The target is a thioredoxin domain-containing protein from Actinomycetes, with the sequence: MTPRARRLTAGLALACSVVLGTAGCSSLRGTDDGVTYIQGGGAVSEYAPDEREEPVVLRDQPTTTGGTVSIEPGTVTVVNVWWSGCGPCRTEMPLLTEADRELGDSVDFVGINIRDTSATQAATFERARGVDYPSIYAPDGRALLAFSGSVAPQTMPSTAVLDTEGRVAAVISGEIPSKQTLLDVVETVVEEG

The starting design is a 63-residue minibinder: QEYELTEEQALSFYMFMSDDDGSVEEAKKKIKEIKSGDLIIKFGDMEFQLFFKDDKYYVKRIK

The predicted pose of the binder on its target:
Amino acid sequence: MTPRARRLTAGLALACSVVLGTAGCSSLRGTDDGVTYIQGGGAVSEYAPDEREEPVVLRDQPTTTGGTVSIEPGTVTVVNVWWSGCGPCRTEMPLLTEADRELGDSVDFVGINIRDTSATQAATFERARGVDYPSIYAPDGRALLAFSGSVAPQTMPSTAVLDTEGRVAAVISGEIPSKQTLLDVVETVVEEG
Amino acid sequence: QEYELTEEQALSFYMFMSDDDGSVEEAKKKIKEIKSGDLIIKFGDMEFQLFFKDDKYYVKRIK
Repeated sequence: MTPRARRLTAGLALACSVVLGTAGCSSLRGTDDGVTYIQGGGAVSEYAPDEREEPVVLRDQPTTTGGTVSIEPGTVTVVNVWWSGCGPCRTEMPLLTEADRELGDSVDFVGINIRDTSATQAATFERARGVDYPSIYAPDGRALLAFSGSVAPQTMPSTAVLDTEGRVAAVISGEIPSKQTLLDVVETVVEEG
Repeated sequence: QEYELTEEQALSFYMFMSDDDGSVEEAKKKIKEIKSGDLIIKFGDMEFQLFFKDDKYYVKRIK
């Protein structure tokens, strides 16, 4: 029984000895509340339950294909912020689609489409990548205001994992490095509740 | 319709909705400069006014 290598031991004690090579520590105060690590081309930030902020709630939002969708507490939810002019968004969508299918009913996937002033263009982009979960159509970015505090996404694309209370449990900033990265992050949140 | 924002939300909105390809550090500087004026964010036919009033950030769509 090998305790798995995500020691949540106080082992913080300095696994960060690796950081010594960067000498630029003066701007880093080590006061981060979440755990951030780099994997592939993206940054993954994970937040312990007592570090999570207000729920993300968006009710009865129009989708890119007509109809409505909601983001609200109840089910672990993967939220992906994207638009059709985004190359990394195009690259990662098959990963999201595959993860959605593998996780089944235990996890909901919802996109937030911004910037696209044609819902049809956004929907066409999704269809070309095999996406079959809904995206909120929010060309003016208003849906982003449902994120609050220090966990607001700031990179195109961003993927947030919401816990069953609707709070941001993790953020993958930039292109998702691999399907396994996304699955590992999501499964950690699912196992909490 | 004005929406009150934290500084982090203002930065996020700017980063997602602006045509500016600048760095996060350049964006942070622009957000701080709003305290002495305002910032017009344009993307396509949409325009937004990001402004600072009574020690809080706000955004509204103006086109």

The site consists mostly of target loops, including Trp83, Ile114 and Arg115, Pro139 to Gly141, and Phe147 to Met156. A strand contributes Val81, and a helix contributes Leu144 and Leu145. The binder lays its first helix across this surface, with side chains from three strands making further contacts. All structures and binding outcomes here are predictions, with no affinity measurements behind them. Each variant is made from, and compared with, the best design so far, called the incumbent.

## Variant 1: D19Y

The interaction made by the D19Y variant is predicted to lose strength against the incumbent. Asp19 sits in a binder loop and has no steady contact with the target, yet with tyrosine there the complex cannot be placed reliably. The mutation trades a negative charge for a bulky ring near the target's Arg115, which may be unfavorable, but no lost contact explains the result.

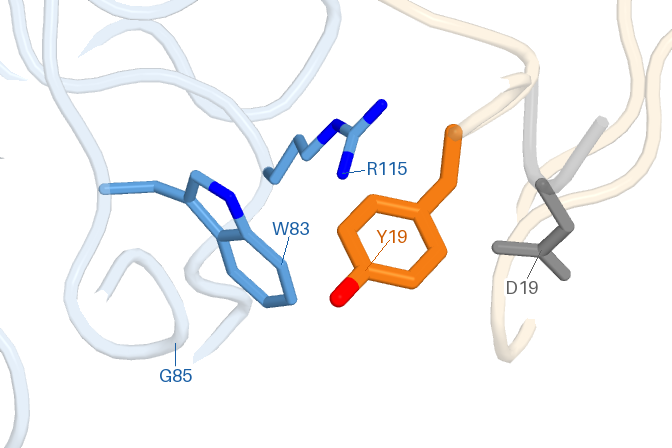
D19Y is laid onto the earlier design's pose near Trp83, Gly85 and Arg115, with the old side chain in gray, the new one in orange and target residues in blue. Dashes in these pictures mark polar contacts in a single prediction; only those that persist from model to model count as bonds in the text.

## Variant 2: Q9H

The Q9H variant loses predicted affinity. Gln9, on the binder's first helix, hydrogen-bonds to the backbone of the target's Phe147 and rests against Ser148. Histidine can also form hydrogen bonds, but its rigid ring may not reach the same backbone group as a flexible amide does. The variant's binding arrangement is uncertain, and Gln9 stays.

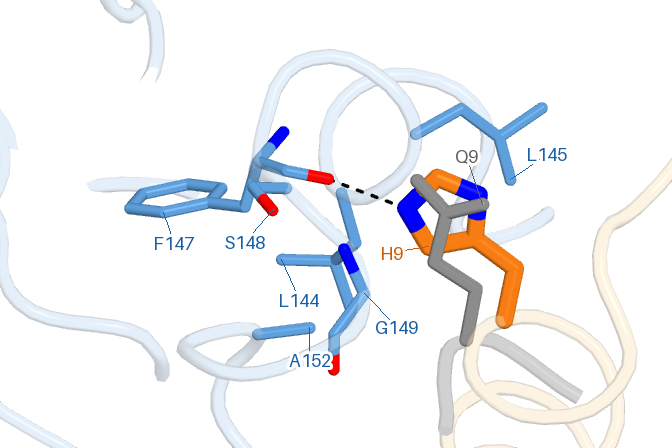
Q9H is shown with target residues Leu144, Leu145, Phe147, Ser148, Gly149 and Ala152.

## Variant 3: F16E

F16E is computed to bind far more loosely than the incumbent. Phe16, on the same helix, fills a largely nonpolar pocket formed by the target's Val81, Ile114, Leu144 and Pro153 to Met156, while its backbone hydrogen-bonds to Arg115. The glutamate variant finds no convincing fit. A carboxylate in this pocket would give up water with little compensation, a likely reason for so large a loss.

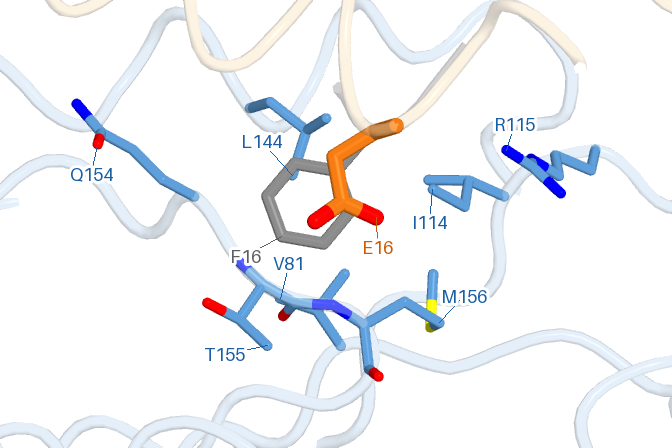
F16E is laid onto the earlier design's pose among Val81, Ile114, Arg115, Leu144, Gln154, Thr155 and Met156.

## Variant 4: F43Y

For the F43Y variant, modelled affinity falls relative to the incumbent. Phe43, on the binder's second strand, lies against the target's Trp83 and Arg115. Tyrosine keeps the ring and extends it with a hydroxyl, which may be hard to accommodate beside these large side chains. The variant's position on the target is too uncertain to confirm this.

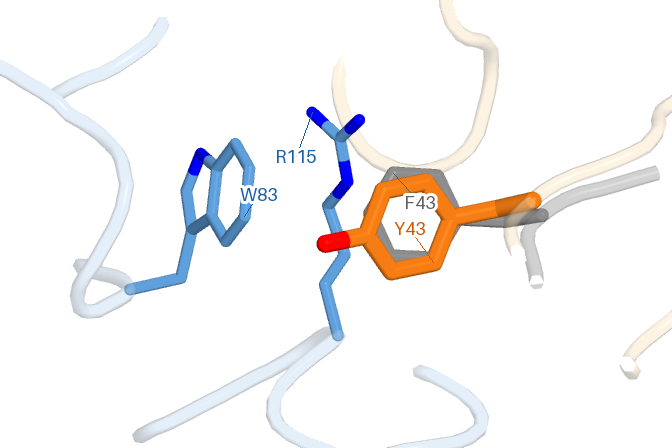
F43Y is shown beside the target's Trp83 and Arg115.

## Variant 5: L11Y

After L11Y, the binder is expected to show a loss in affinity. Leu11, on the first helix, leans on the target's Gln154. A longer, stiffer aromatic side chain may fit that spot less well, although the variant yields no dependable geometry to inspect. The incumbent keeps its leucine.

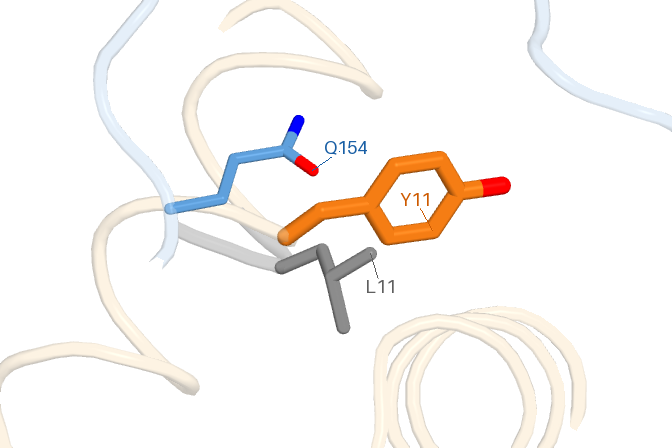
L11Y is shown next to the target's Gln154.

## Variant 6: S18N

The modelled interaction of the S18N variant is weaker than the incumbent's. Ser18, in the loop after the first helix, hydrogen-bonds to the target's Arg115 through its backbone. Asparagine could in principle do the same, so the contacts do not explain the loss or the poorly defined complex. A change in the loop's preferred shape is one possibility.

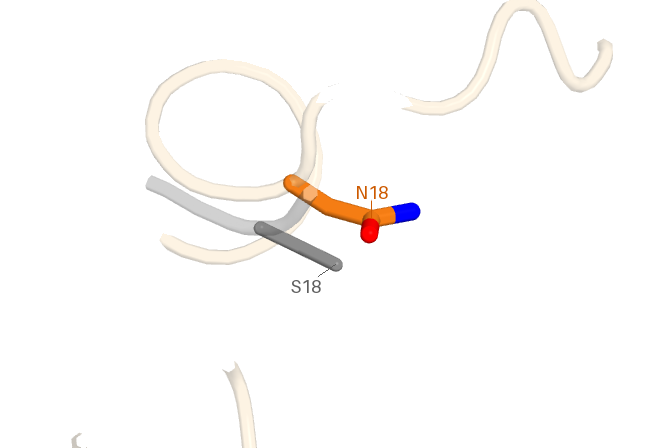
S18N is shown with no target residue close enough to be drawn.

## Variant 7: L5Q

The L5Q variant loses a great deal of predicted affinity. Leu5, on the binder's first strand, joins Tyr3 in covering the target's Leu145. Glutamine puts a polar amide into this hydrophobic contact, and no clear binding mode remains. The size of the loss suggests that this small nonpolar patch helps anchor the binder.

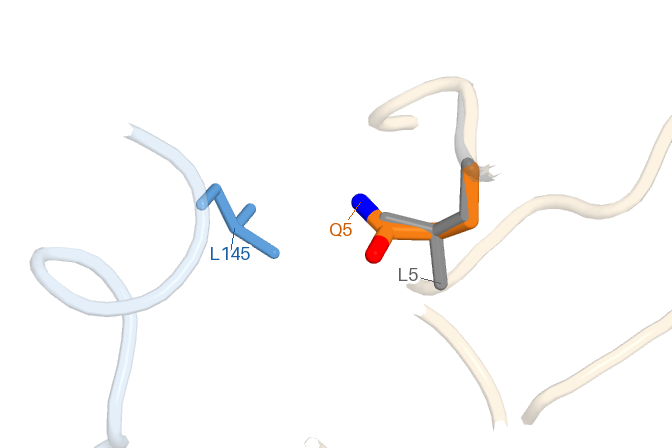
L5Q is laid onto the earlier design's pose beside the target's Leu145.

## Variant 8: Q9A

Q9A is predicted to be far looser than the incumbent. Alanine suits a helix, but its methyl group cannot reproduce the hydrogen bond from Gln9 to the target's Phe147 backbone, and it offers less surface to Ser148. The complex again fails to settle. Together with the milder loss from histidine, this suggests that both the reach and the amide of glutamine matter.

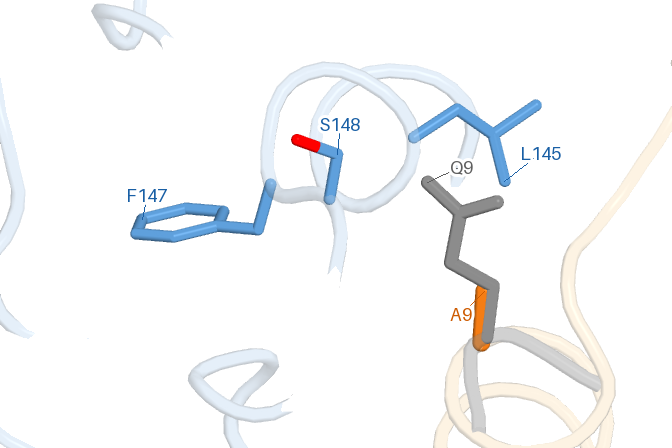
Q9A is laid onto the earlier design's pose near Leu145, Phe147 and Ser148.

## Variant 9: E8N

For the E8N variant, predicted affinity rises above the incumbent's. Glu8, on the first helix, only grazes the target's Gly149, Ser150 and Gln154. Asn8 settles against Ser150, and the neighboring Gln9 gains packing against the target's Phe147. A shorter, neutral side chain probably sits more easily against this uncharged loop than a carboxylate does. The variant becomes the incumbent.

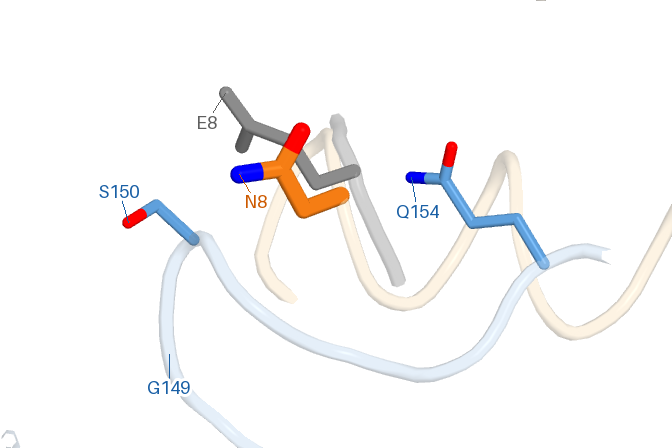
E8N is shown with the target's Gly149, Ser150 and Gln154.

## Variant 10: F13P

After F13P, the binder shows a large loss in computed affinity. Phe13 lies over the target's Gly141, where the absence of a side chain leaves room for a ring. Proline removes that ring and lacks the backbone NH needed in the middle of a helix. It probably distorts the binder's main contact helix, consistent with the lack of a credible docked structure.

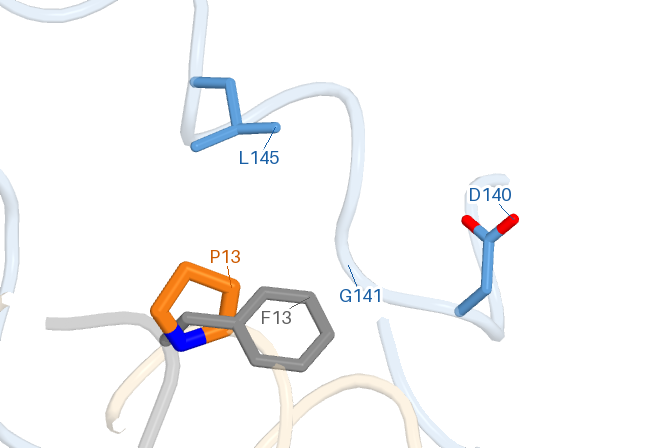
F13P is shown near the target's Asp140, Gly141 and Leu145.

## Variant 11: F13Y

The interaction made by the F13Y variant keeps about the predicted strength of the incumbent. Tyr13 still covers the target's Gly141 and adds a hydrogen bond to the backbone of Asp140, while the binder's Met46 loses its contact with Asp140. These changes may offset each other, and a new hydrogen bond often just replaces one made to water. Phe13 is retained.

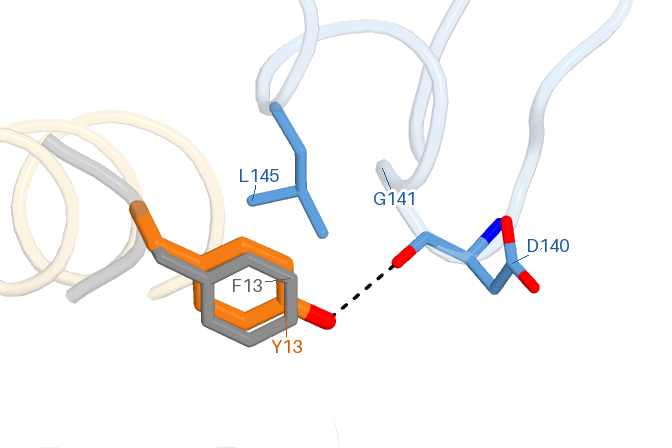
F13Y is shown alongside the target's Asp140, Gly141 and Leu145.

## Variant 12: F48Y

The F48Y variant suffers a steep drop in modelled affinity. Phe48, on the binder's third strand, rests on the target's Asp140, and Tyr48 does so too. The differences lie elsewhere: Met46 loses contact with the target's Pro139 and Asp140, and Gln9 loses its packing against Phe147. The added hydroxyl may shift the binder on the site. A new salt bridge from the binder's Asp19 to Arg115 evidently does not compensate, and the mutation is discarded.

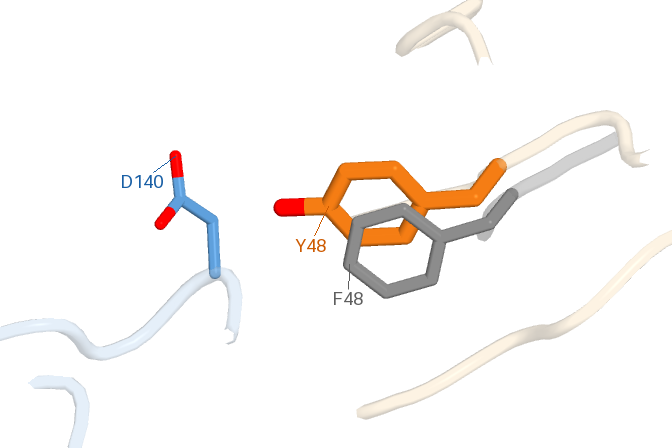
F48Y is shown against the target's Asp140.

## Variant 13: F43Q

F43Q is predicted to bind more tightly than the incumbent. Gln43 gives up the contact that Phe43 makes with the target's Trp83 but stays against Arg115, and the binder's Asp19 forms a salt bridge with that arginine. Since tyrosine fares worse here, a slim, flexible polar side chain seems to suit Arg115 better than either ring. The salt bridge may help, although it also appears in the unfavorable F48Y variant. The new incumbent carries E8N and F43Q.

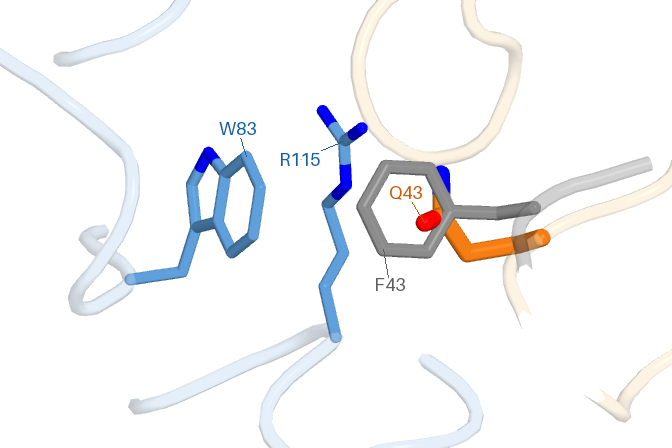
F43Q is shown with the target's Trp83 and Arg115.

## Variant 14: M17L

For the M17L variant, expected affinity falls sharply. Met17, at the end of the first helix, fits among the target's Ile114, Arg115, Asp140 and Gly141. Leucine is also hydrophobic, but it is shorter and branched, and the variant has no well-defined placement. The space between these target loops probably requires methionine's narrow, flexible chain, which is retained.

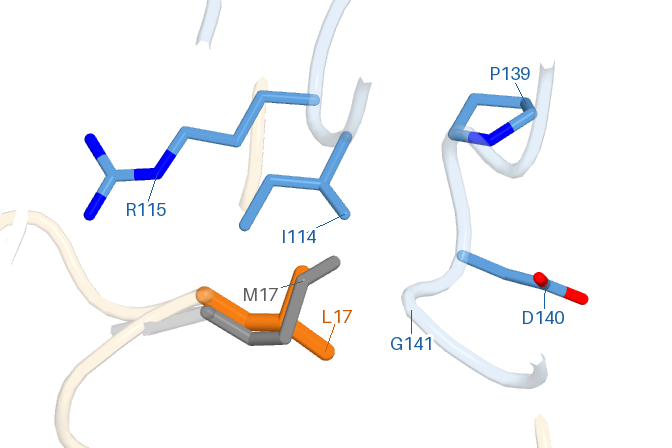
M17L is shown among the target's Ile114, Arg115, Pro139, Asp140 and Gly141.

## Variant 15: F16L

After F16L, the binder shows a predicted gain in affinity over the incumbent. Leu16 no longer reaches the target's Ile114, but it keeps the contacts with Val81, Leu144 and Pro153 to Met156, and its backbone hydrogen-bonds to Arg115. Along the binder's helix, Asn8 gains a hydrogen bond to the target's Gln154, and Met15 comes to rest on the same residue. Unlike glutamate, leucine preserves the nonpolar filling, and its smaller size may let the helix seat more closely. F16L joins the incumbent.

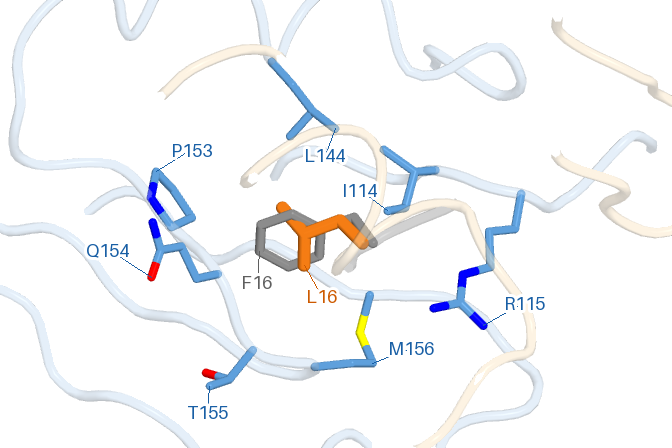
F16L is shown with the target's Ile114, Arg115, Leu144 and Pro153 to Met156.

## Variant 16: L16M

The interaction made by the L16M variant roughly matches the incumbent's in computed strength. Met16 fills the same pocket and regains the target's Ile114, but lacks the backbone hydrogen bond to Arg115. The binder's Asn8 and Ser12 gain packing against Gly149 and Ala152, respectively, while Asn8 loses its hydrogen bond to Gln154. The pocket appears to accept either aliphatic side chain, and Leu16 stays.

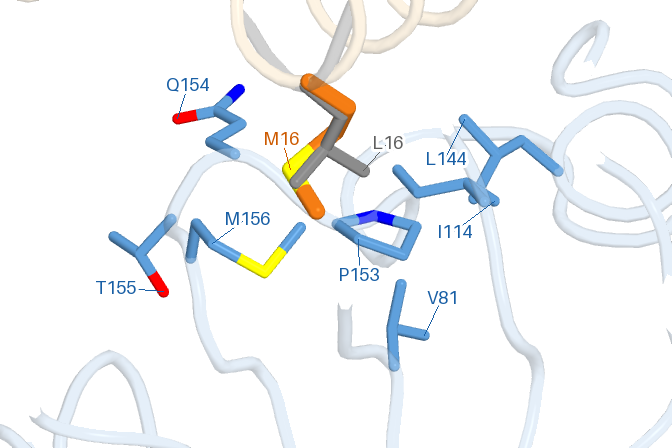
L16M is shown among the target's Val81, Ile114, Leu144 and Pro153 to Met156.

## The resulting design

The best design overall combines E8N, F43Q and F16L: QEYELTENQALSFYMLMSDDDGSVEEAKKKIKEIKSGDLIIKQGDMEFQLFFKDDKYYVKRIK

It is predicted to bind far better than the starting design, and its interface is modelled with confidence. Asn8 hydrogen-bonds to the target's Gln154 and to the backbone of Gly149 and Ser150, while Gln9 bonds to the backbone of Leu145 and Phe147. The Asp19 salt bridge is not among its steady contacts.

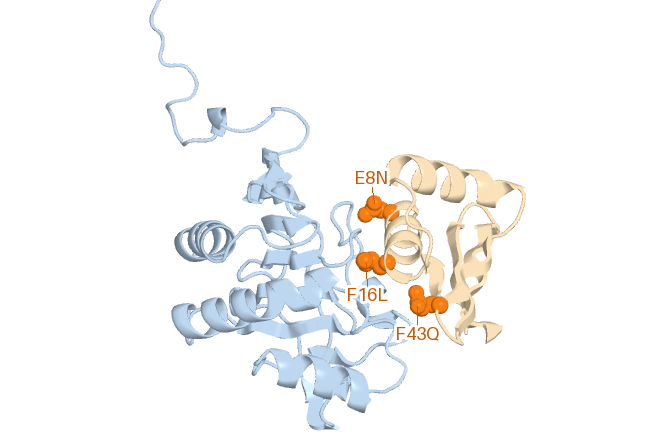
The final complex shows the target in pale blue and the binder in pale orange, with side chains that differ from the start as orange spheres.

## What the target favors

The predictions favor a binder helix that pairs nonpolar anchors with neutral hydrogen-bonding groups. Position 16 does best with leucine or methionine in the pocket around the target's Val81, Leu144 and Met156, and Met17 suits the space between Ile114 and Gly141. Asn8, Gln9 and Ser12 engage the target's backbone between Leu145 and Pro153. Leucine is preferred to tyrosine at position 11, and either phenylalanine or tyrosine at position 13 covers Gly141.

On the binder's strands, the predictions favor hydrophobic Leu5 against Leu145, polar Gln43 beside Arg115, and Phe48 with Met46 at Asp140. They disfavor negative charge at position 16, a polar residue at 5, proline at 13, branching at 17, loss of the amide at 9, and tyrosine at 43 or 48. The loop residues Ser18 and Asp19 also fare better than the replacements tried, although the contacts leave the reason open.